Side-chain edits in a minibinder designed against Actinoplanes immunity protein 63

The target was immunity protein 63 of a polymorphic toxin system from Actinoplanes, or possibly one domain of it. The site comprised one face of a helix and its surroundings.

Target sequence: MKQFRRDAGPGVSAYGLEVLQAEVARLAALIGAEQPAVLGFEPGDSHPYVEIDSDGVYHWKRAAPETDRATPARDDVLYWSFEAVTRAIAGHDDDRQLDLLRTLDPRWAERRAREQA

Starting binder, 66 residues: RPRLRLRIGGREREFEFGFSEFEEVVEEFGLSPEQQRALAYIIFAAHSGDPEERERTIREYERVLQ

The predicted pose of the binder on its target:
Amino acid sequence: MKQFRRDAGPGVSAYGLEVLQAEVARLAALIGAEQPAVLGFEPGDSHPYVEIDSDGVYHWKRAAPETDRATPARDDVLYWSFEAVTRAIAGHDDDRQLDLLRTLDPRWAERRAREQA
Amino acid sequence: RPRLRLRIGGREREFEFGFSEFEEVVEEFGLSPEQQRALAYIIFAAHSGDPEERERTIREYERVLQ
Repeated sequence: MKQFRRDAGPGVSAYGLEVLQAEVARLAALIGAEQPAVLGFEPGDSHPYVEIDSDGVYHWKRAAPETDRATPARDDVLYWSFEAVTRAIAGHDDDRQLDLLRTLDPRWAERRAREQA
Repeated sequence: RPRLRLRIGGREREFEFGFSEFEEVVEEFGLSPEQQRALAYIIFAAHSGDPEERERTIREYERVLQ
């Protein structure tokens, strides 16, 4: 009798995207960024976007260059999105990027510093 | 894998939560849209890697599943 339940609500992935969108908006405000510039929730070619598959796996995607990074961890999606936008803000100034990331989450600044080493 | 003990429809169920169990539980208990959202929030909190988020979300949303 799935037809009655199919009309009752969206799939589990839609609720996961609601949570992620709220988190992105909150964090973007801390560094003065606009939520759509950080992470989109529909395909586009000017920013990364995210999809969640039926197994709850996040797919962080870009059109150019074509990229698909799969992860079960919401923290990875957030880190990749904010690493990219803080890089864009800071340009080549690595210390400024780390300061922006530290404002968002000290763990992300540590993660970025390890990746640079 | 997170394991959860939830009270749904007045019954205690223990789950090893994969996302594939979501639709099965919805059908088994005839969950309303509001209950489906509550269950989904708990599943995603359990997978977040944050034990405090998991506990807070269960505490807040489990009553909706009753």

The target helix presented V12, Y15, G16, E18 and V19, with I52, G56 and Y58 on nearby strands. From helix 1 of the starting binder, F19 and F22 lay against target V12. From helix 2, R37 and A40 met target Y15, Y41 reached target E18 and V19, and F44 covered target V12, G16 and I52. Binder E53, in helix 3, formed a salt bridge with target R74.

All structures and binding effects described here were computed, not measured. Each trial edited the best binder so far, called the incumbent, and was compared with it.

Trial 1 made the edits F22→M/V26→D in helix 1. F22 had rested on target V12, while V26 had no persistent contact. Predicted affinity was much lower, and the variant could not be placed reliably on the target. Losing the aromatic ring or putting a charge at a hydrophobic position could each have disturbed the helix's packing.

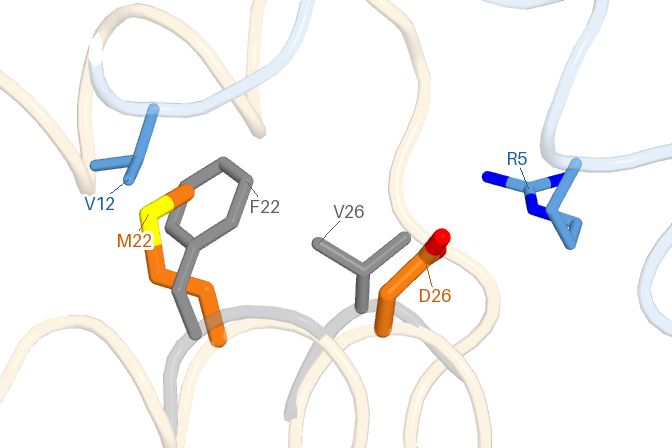
F22→M/V26→D overlaid on the earlier pose, with old side chains in gray, new ones in orange, and target R5 and V12 in blue. In every panel, a dashed line is a polar contact in that particular model; only those that persist from model to model count as bonds in the text.

Trial 2 combined F22→W/Q36→V, changing the ring against target V12 and a helix 2 glutamine that grazed target G9 and Y15. The calculation strongly disfavored the pair and gave no dependable binding geometry. Tryptophan may have been too large, and β-branched valine suits helices poorly, but their effects were not separated.

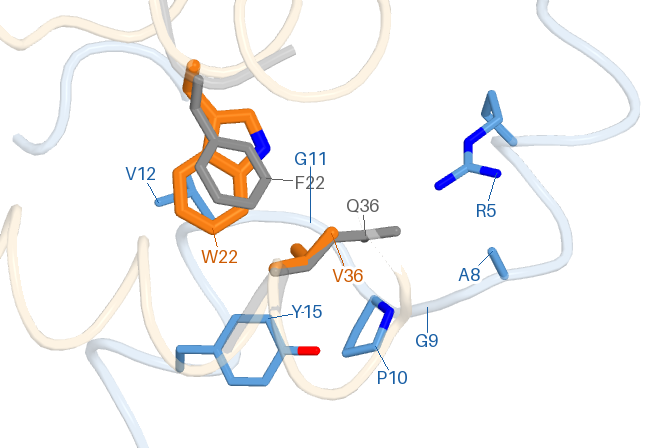
F22→W/Q36→V overlaid on the earlier pose, near target G9, G11, V12 and Y15.

Trial 3 tested F15→L in strand 2, where the phenylalanine had no lasting contact with the target. Predicted affinity was essentially unchanged, and the edit was not kept. Leucine also stayed clear of the target, suggesting that either hydrophobic side chain could serve here.

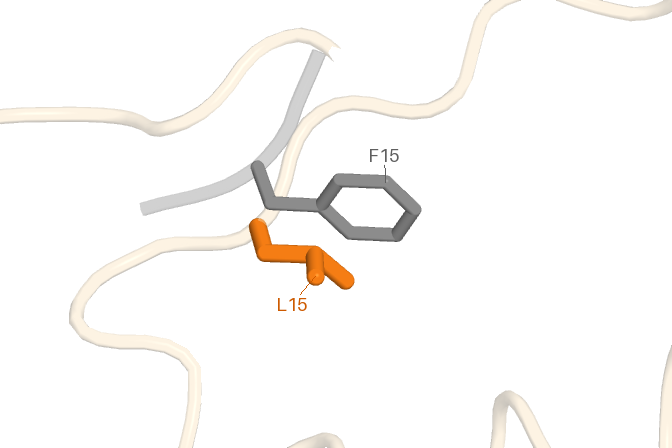
F15→L, with the old binder overlaid on the new pose and no target residue close enough to draw.

In trial 4, V26→R/F44→T altered a noncontacting helix 1 position and the helix 2 ring lying on target V12, G16 and I52. The variant underperformed by a wide margin in silico, with no well-defined complex. Because glycine has no side chain, target G16 probably leaves a hollow that a phenyl ring can fill and threonine cannot, although the new arginine may also have contributed.

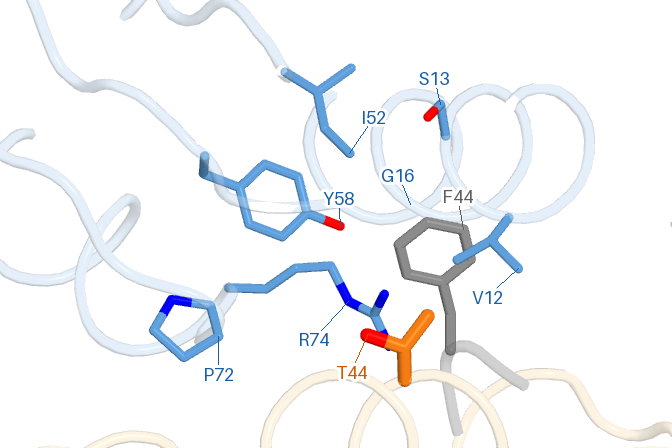
F44→T among target V12, G16, I52 and Y58.

Trial 5 introduced P2→V/P33→E/E34→D. P33, early in helix 2, had brushed target Y15, whereas its neighbor E34 and the loop residue P2 made no regular contact. Predicted affinity was higher, and this variant became the incumbent. Of the new residues, only E33 reached the target, lightly touching P10 and Y15, while binder Q36 now sat more fully against target Y15. Replacing proline may have let helix 2 settle differently, but no single edit could be credited.

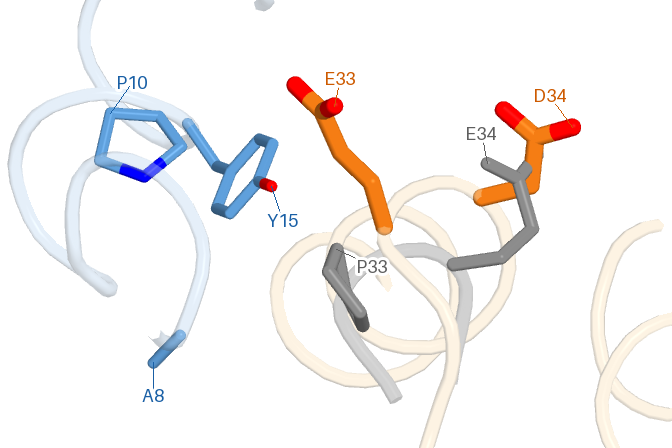
P33→E/E34→D beside target A8, P10 and Y15.

Trial 6 applied E27→R/Q36→D/F44→Y. E27 in helix 1 had skimmed target R6, Q36 had leaned on target Y15, and F44 had contacted target V12, G16, I52 and Y58. The set was predicted to destabilize the complex severely, leaving its arrangement uncertain. Plausible causes included repulsion from target R6, a shorter, charged side chain beside target Y15, and a hydroxyl forced into nonpolar surroundings.

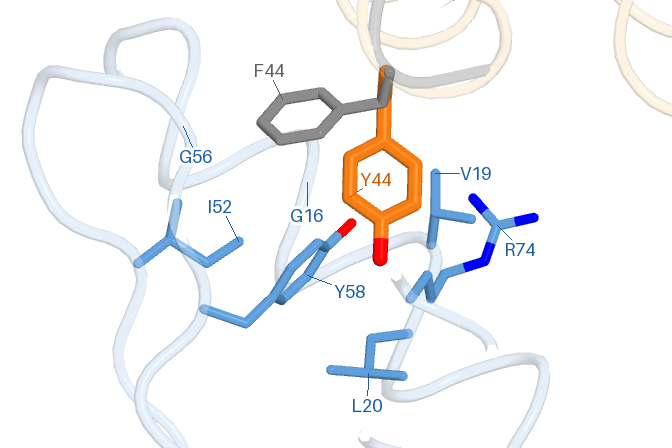
F44→Y overlaid on the earlier pose, with target G16, V19, I52 and Y58.

Trial 7 paired I43→F/Y61→N, in helices 2 and 3, at positions that did not steadily engage the target. The variant underperformed in silico and was dropped. Neither new residue gained a contact, so the interface did not explain the result; altered packing within the binder was one possibility.

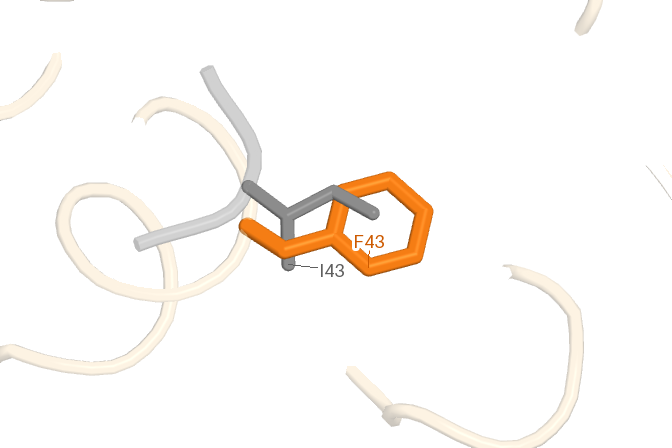
I43→F, with no target residue near enough to show.

Trial 8 comprised E23→D/R54→L/Y61→N. E23 in helix 1 had marginal contact with target G11, and the two helix 3 residues had no consistent partner on the target. The calculation was indifferent, so the incumbent stood. None of the replacements held a target contact. The recurrence of Y61→N without a penalty cast suspicion on I43→F in trial 7, though compensation by the other edits remained possible.

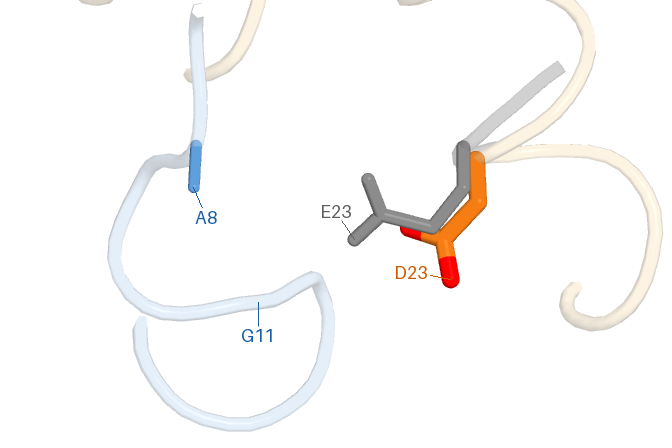
E23→D near target A8 and G11.

Trial 9 placed E33→F/A40→I in helix 2. E33 had only grazed target P10 and Y15, while A40 sat directly against that tyrosine. Predicted affinity fell sharply, and no credible docking emerged. Alanine probably allowed a close approach between the helices that isoleucine would obstruct, although the added phenylalanine could not be excluded as a cause.

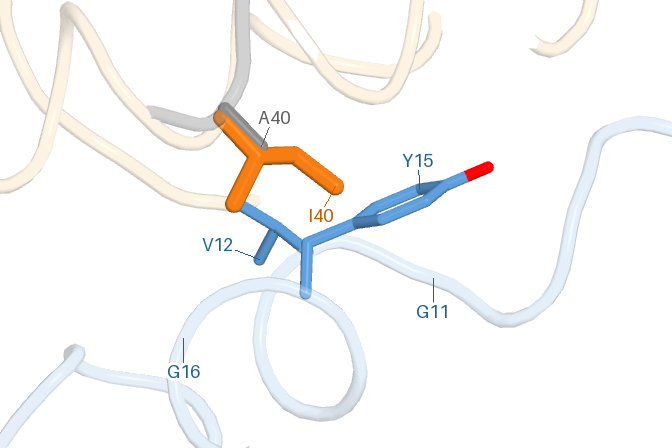
A40→I overlaid on the earlier pose, facing target G11, V12, Y15 and G16.

Trial 10 made the single edit E62→S, at a helix 3 position without sustained target contact. The calculation favored it, and it was carried forward in a new incumbent. Serine did not engage the target either, so direct contacts offered no explanation for the gain.

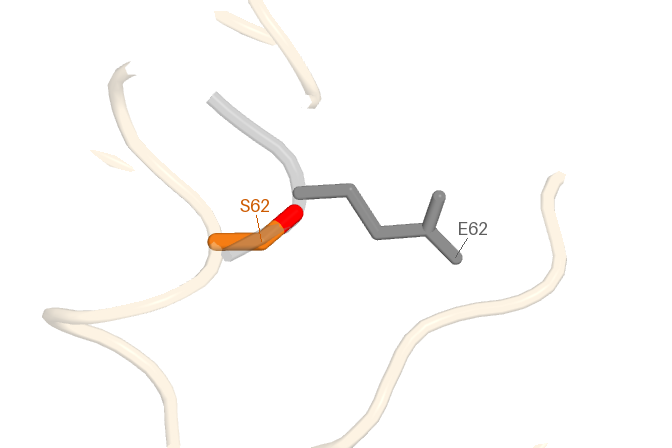
E62→S, with no target residue within drawing range.

Trial 11 examined F19→A in helix 1, where the ring had spanned target V12, D55 and G56. Predicted affinity was far lower, and the binder no longer had a convincing position on the target. A methyl group presumably could not bridge from the target's helix to its D55 and G56. As a lone edit, this tied the loss to position 19.

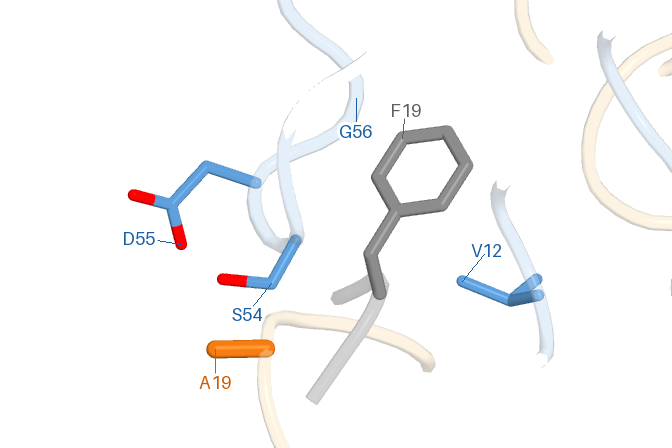
F19→A overlaid on the earlier pose, with target V12, S54, D55 and G56.

Trial 12 tested Q36→L, replacing the glutamine that lay against target Y15. The edit was heavily disfavored by the calculation, which produced no trustworthy complex. Leucine is similar in size, but its side chain cannot form hydrogen bonds. A need for glutamine's long, neutral, polar side chain would also fit the earlier variants carrying valine and aspartate here.

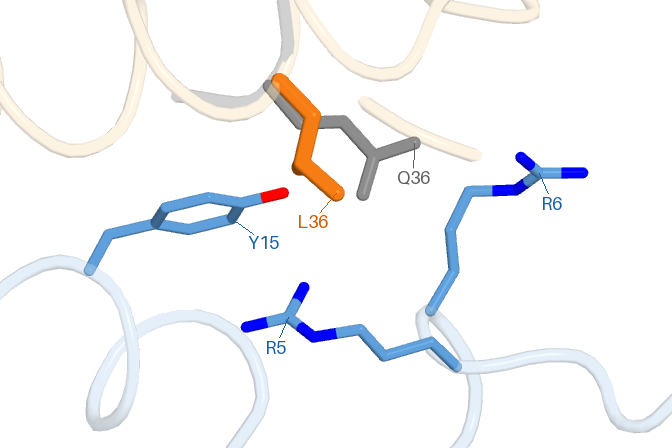
Q36→L overlaid on the earlier pose, near target R5, R6 and Y15.

Trial 13 joined G9→N/F44→Y. Binder G9 lay in a loop without stable target contact, and F44 covered target V12, G16 and I52. The variant greatly underperformed in silico, and its placement was unresolved. Both variants with tyrosine at position 44 had now fared alike, suggesting that this patch could not accommodate the hydroxyl, though neither tested it alone.

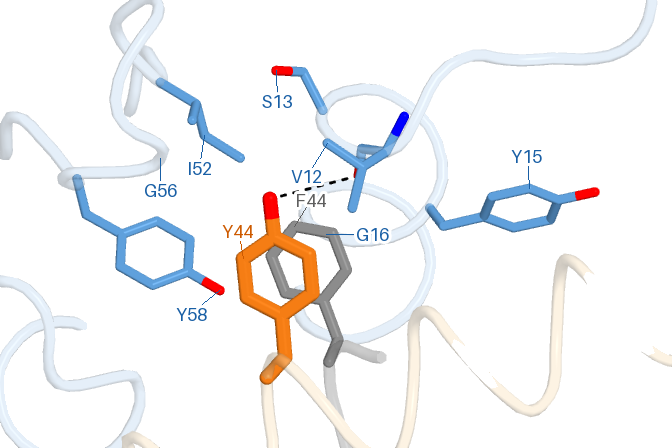
F44→Y among target V12, Y15, G16, I52 and Y58.

Trial 14 exchanged three aromatic residues through F19→R/F22→V/Y41→N. F19 had contacted target V12, D55 and G56, and F22 target V12 and Y15. Y41 had rested on target Y15 and V19 while hydrogen bonding to target E18. The edits were predicted to destabilize the complex greatly, and no reliable contacts could be assigned. So much lost ring surface probably outweighed any attraction between the new arginine and target D55.

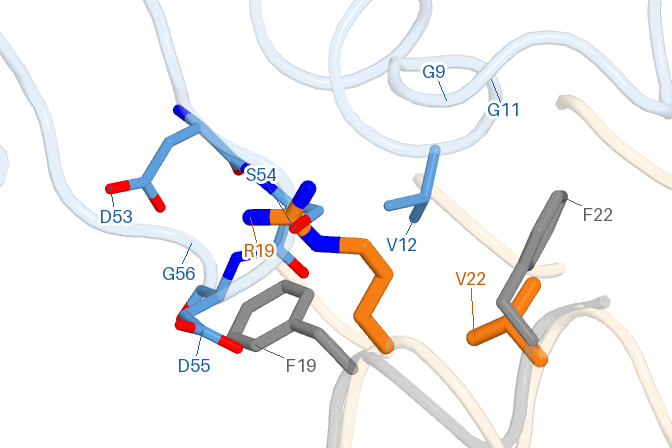
F19→R/F22→V overlaid on the earlier pose, with target G11, V12, D55 and G56.

Trial 15 brought together F15→L/E23→D. F15 had no regular target contact, and E23 now lightly touched target R6. The pair outperformed the incumbent in silico and replaced it. Neither new residue held a target contact, and binder V26 lost the packing it had by then acquired against target R6. The contacts did not account for the gain, and each edit had previously appeared in a neutral trial, so the benefit may have depended on their combination or on the surrounding sequence.

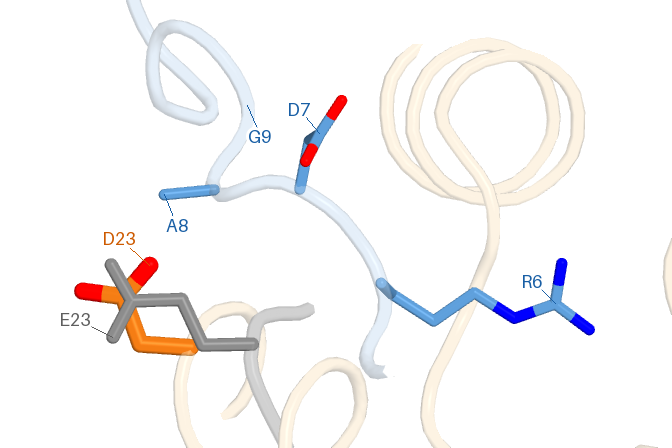
E23→D beside target R6, D7, A8 and G9.

Trial 16 introduced Y41→K, at the tyrosine that covered target Y15 and V19 and hydrogen bonded to target E18. Predicted affinity dropped steeply, with no clear binding mode. Lysine could in principle pair with the glutamate, but its flexible chain was probably a poor substitute for a broad, flat ring.

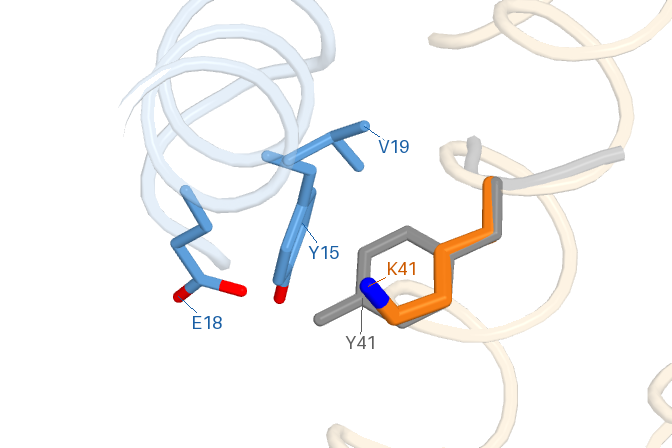
Y41→K overlaid on the earlier pose, facing target Y15, E18 and V19.

Trial 17 made the edit R37→H in helix 2. The arginine had lain along target Y15 and formed a salt bridge with target E18. The calculation strongly disfavored histidine and left the binder's position in doubt. Being shorter and mostly uncharged at neutral pH, histidine was unlikely to maintain both interactions.

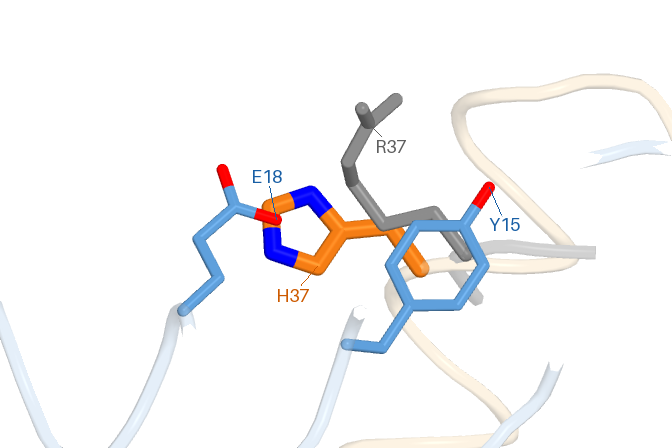
R37→H next to target Y15 and E18.

Trial 18 tested Y41→F, removing the hydroxyl that bonded to target E18 from the ring that contacted target Y15 and V19. Predicted affinity was lower, though the loss was smaller than with lysine, and the incumbent was retained. F41 still met target V19 but lost both the hydrogen bond and the contact with target Y15. The ring thus appeared sufficient to preserve docking, with the hydroxyl adding a polar anchor that may also have oriented it.

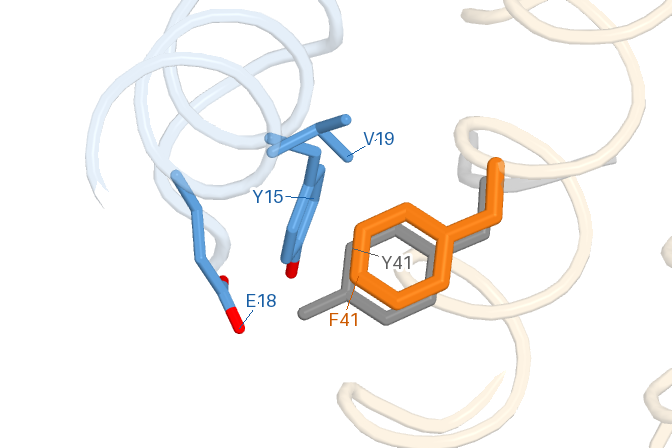
Y41→F with target Y15, E18 and V19.

Trial 19 combined F44→L/S62→E, changing the ring over target V12, G16 and I52 and restoring glutamate at a noncontacting helix 3 position. The variant underperformed severely in silico and could not be docked with any certainty. The reversal at position 62 probably cost something, but earlier designs had docked with that glutamate. The likelier main cause was that leucine, although hydrophobic, lacked the flat shape suited to target G16.

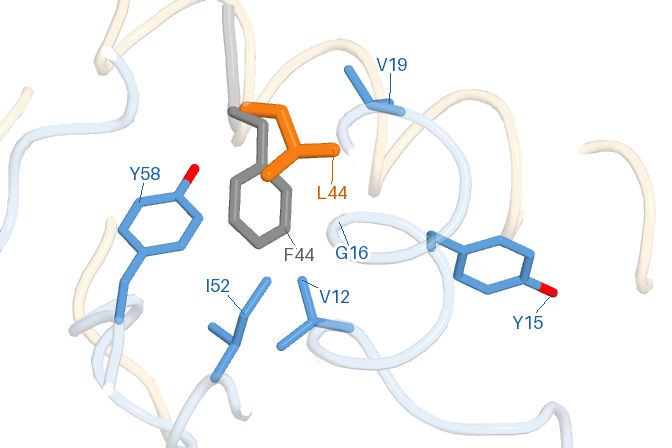
F44→L overlaid on the earlier pose, among target V12, G16, I52 and Y58.

The best design overall came from trial 15 and carried P2→V/F15→L/E23→D/P33→E/E34→D/E62→S. Its predicted affinity was much higher than that of the starting binder, and its interface was modelled with confidence.

Final binder: RVRLRLRIGGRERELEFGFSEFDEVVEEFGLSEDQQRALAYIIFAAHSGDPEERERTIREYSRVLQ

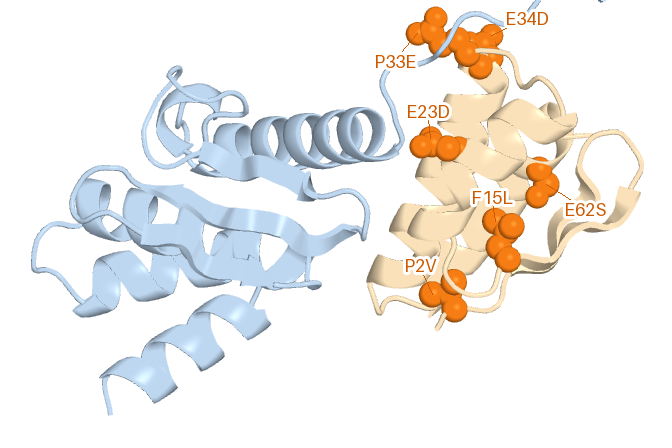
The whole final complex, with the target in pale blue, the binder in pale orange, and side chains that differ from the start as orange spheres.

Taken together, the predictions favored a binder that surrounded the target helix with aromatic side chains. Phenylalanine was preferred at binder position 19, against target V12, D55 and G56. It also appeared best at position 22, against target G11, V12 and Y15, and at position 44, over target V12, G16 and I52, although those two positions were only edited alongside others. In the final model, binder F17 also lay against target D55 and binder E53 paired with target R74, but neither was tested.

Around target Y15 and E18, the predictions favored side chains that combined packing with a polar bond. Binder Q36 lay on target Y15 and, in the final model, hydrogen bonded to the backbone of target D7 and G9. Binder R37 and Y41 both touched target Y15 while holding target E18, through a salt bridge and a hydrogen bond respectively, and position 40 appeared to need a residue as small as alanine. The changes to avoid were shrinking or enlarging the interface rings, crowding position 40, and removing the polar groups at positions 36, 37 and 41. Every predicted gain left this core intact and came from edits at its edge or away from the target.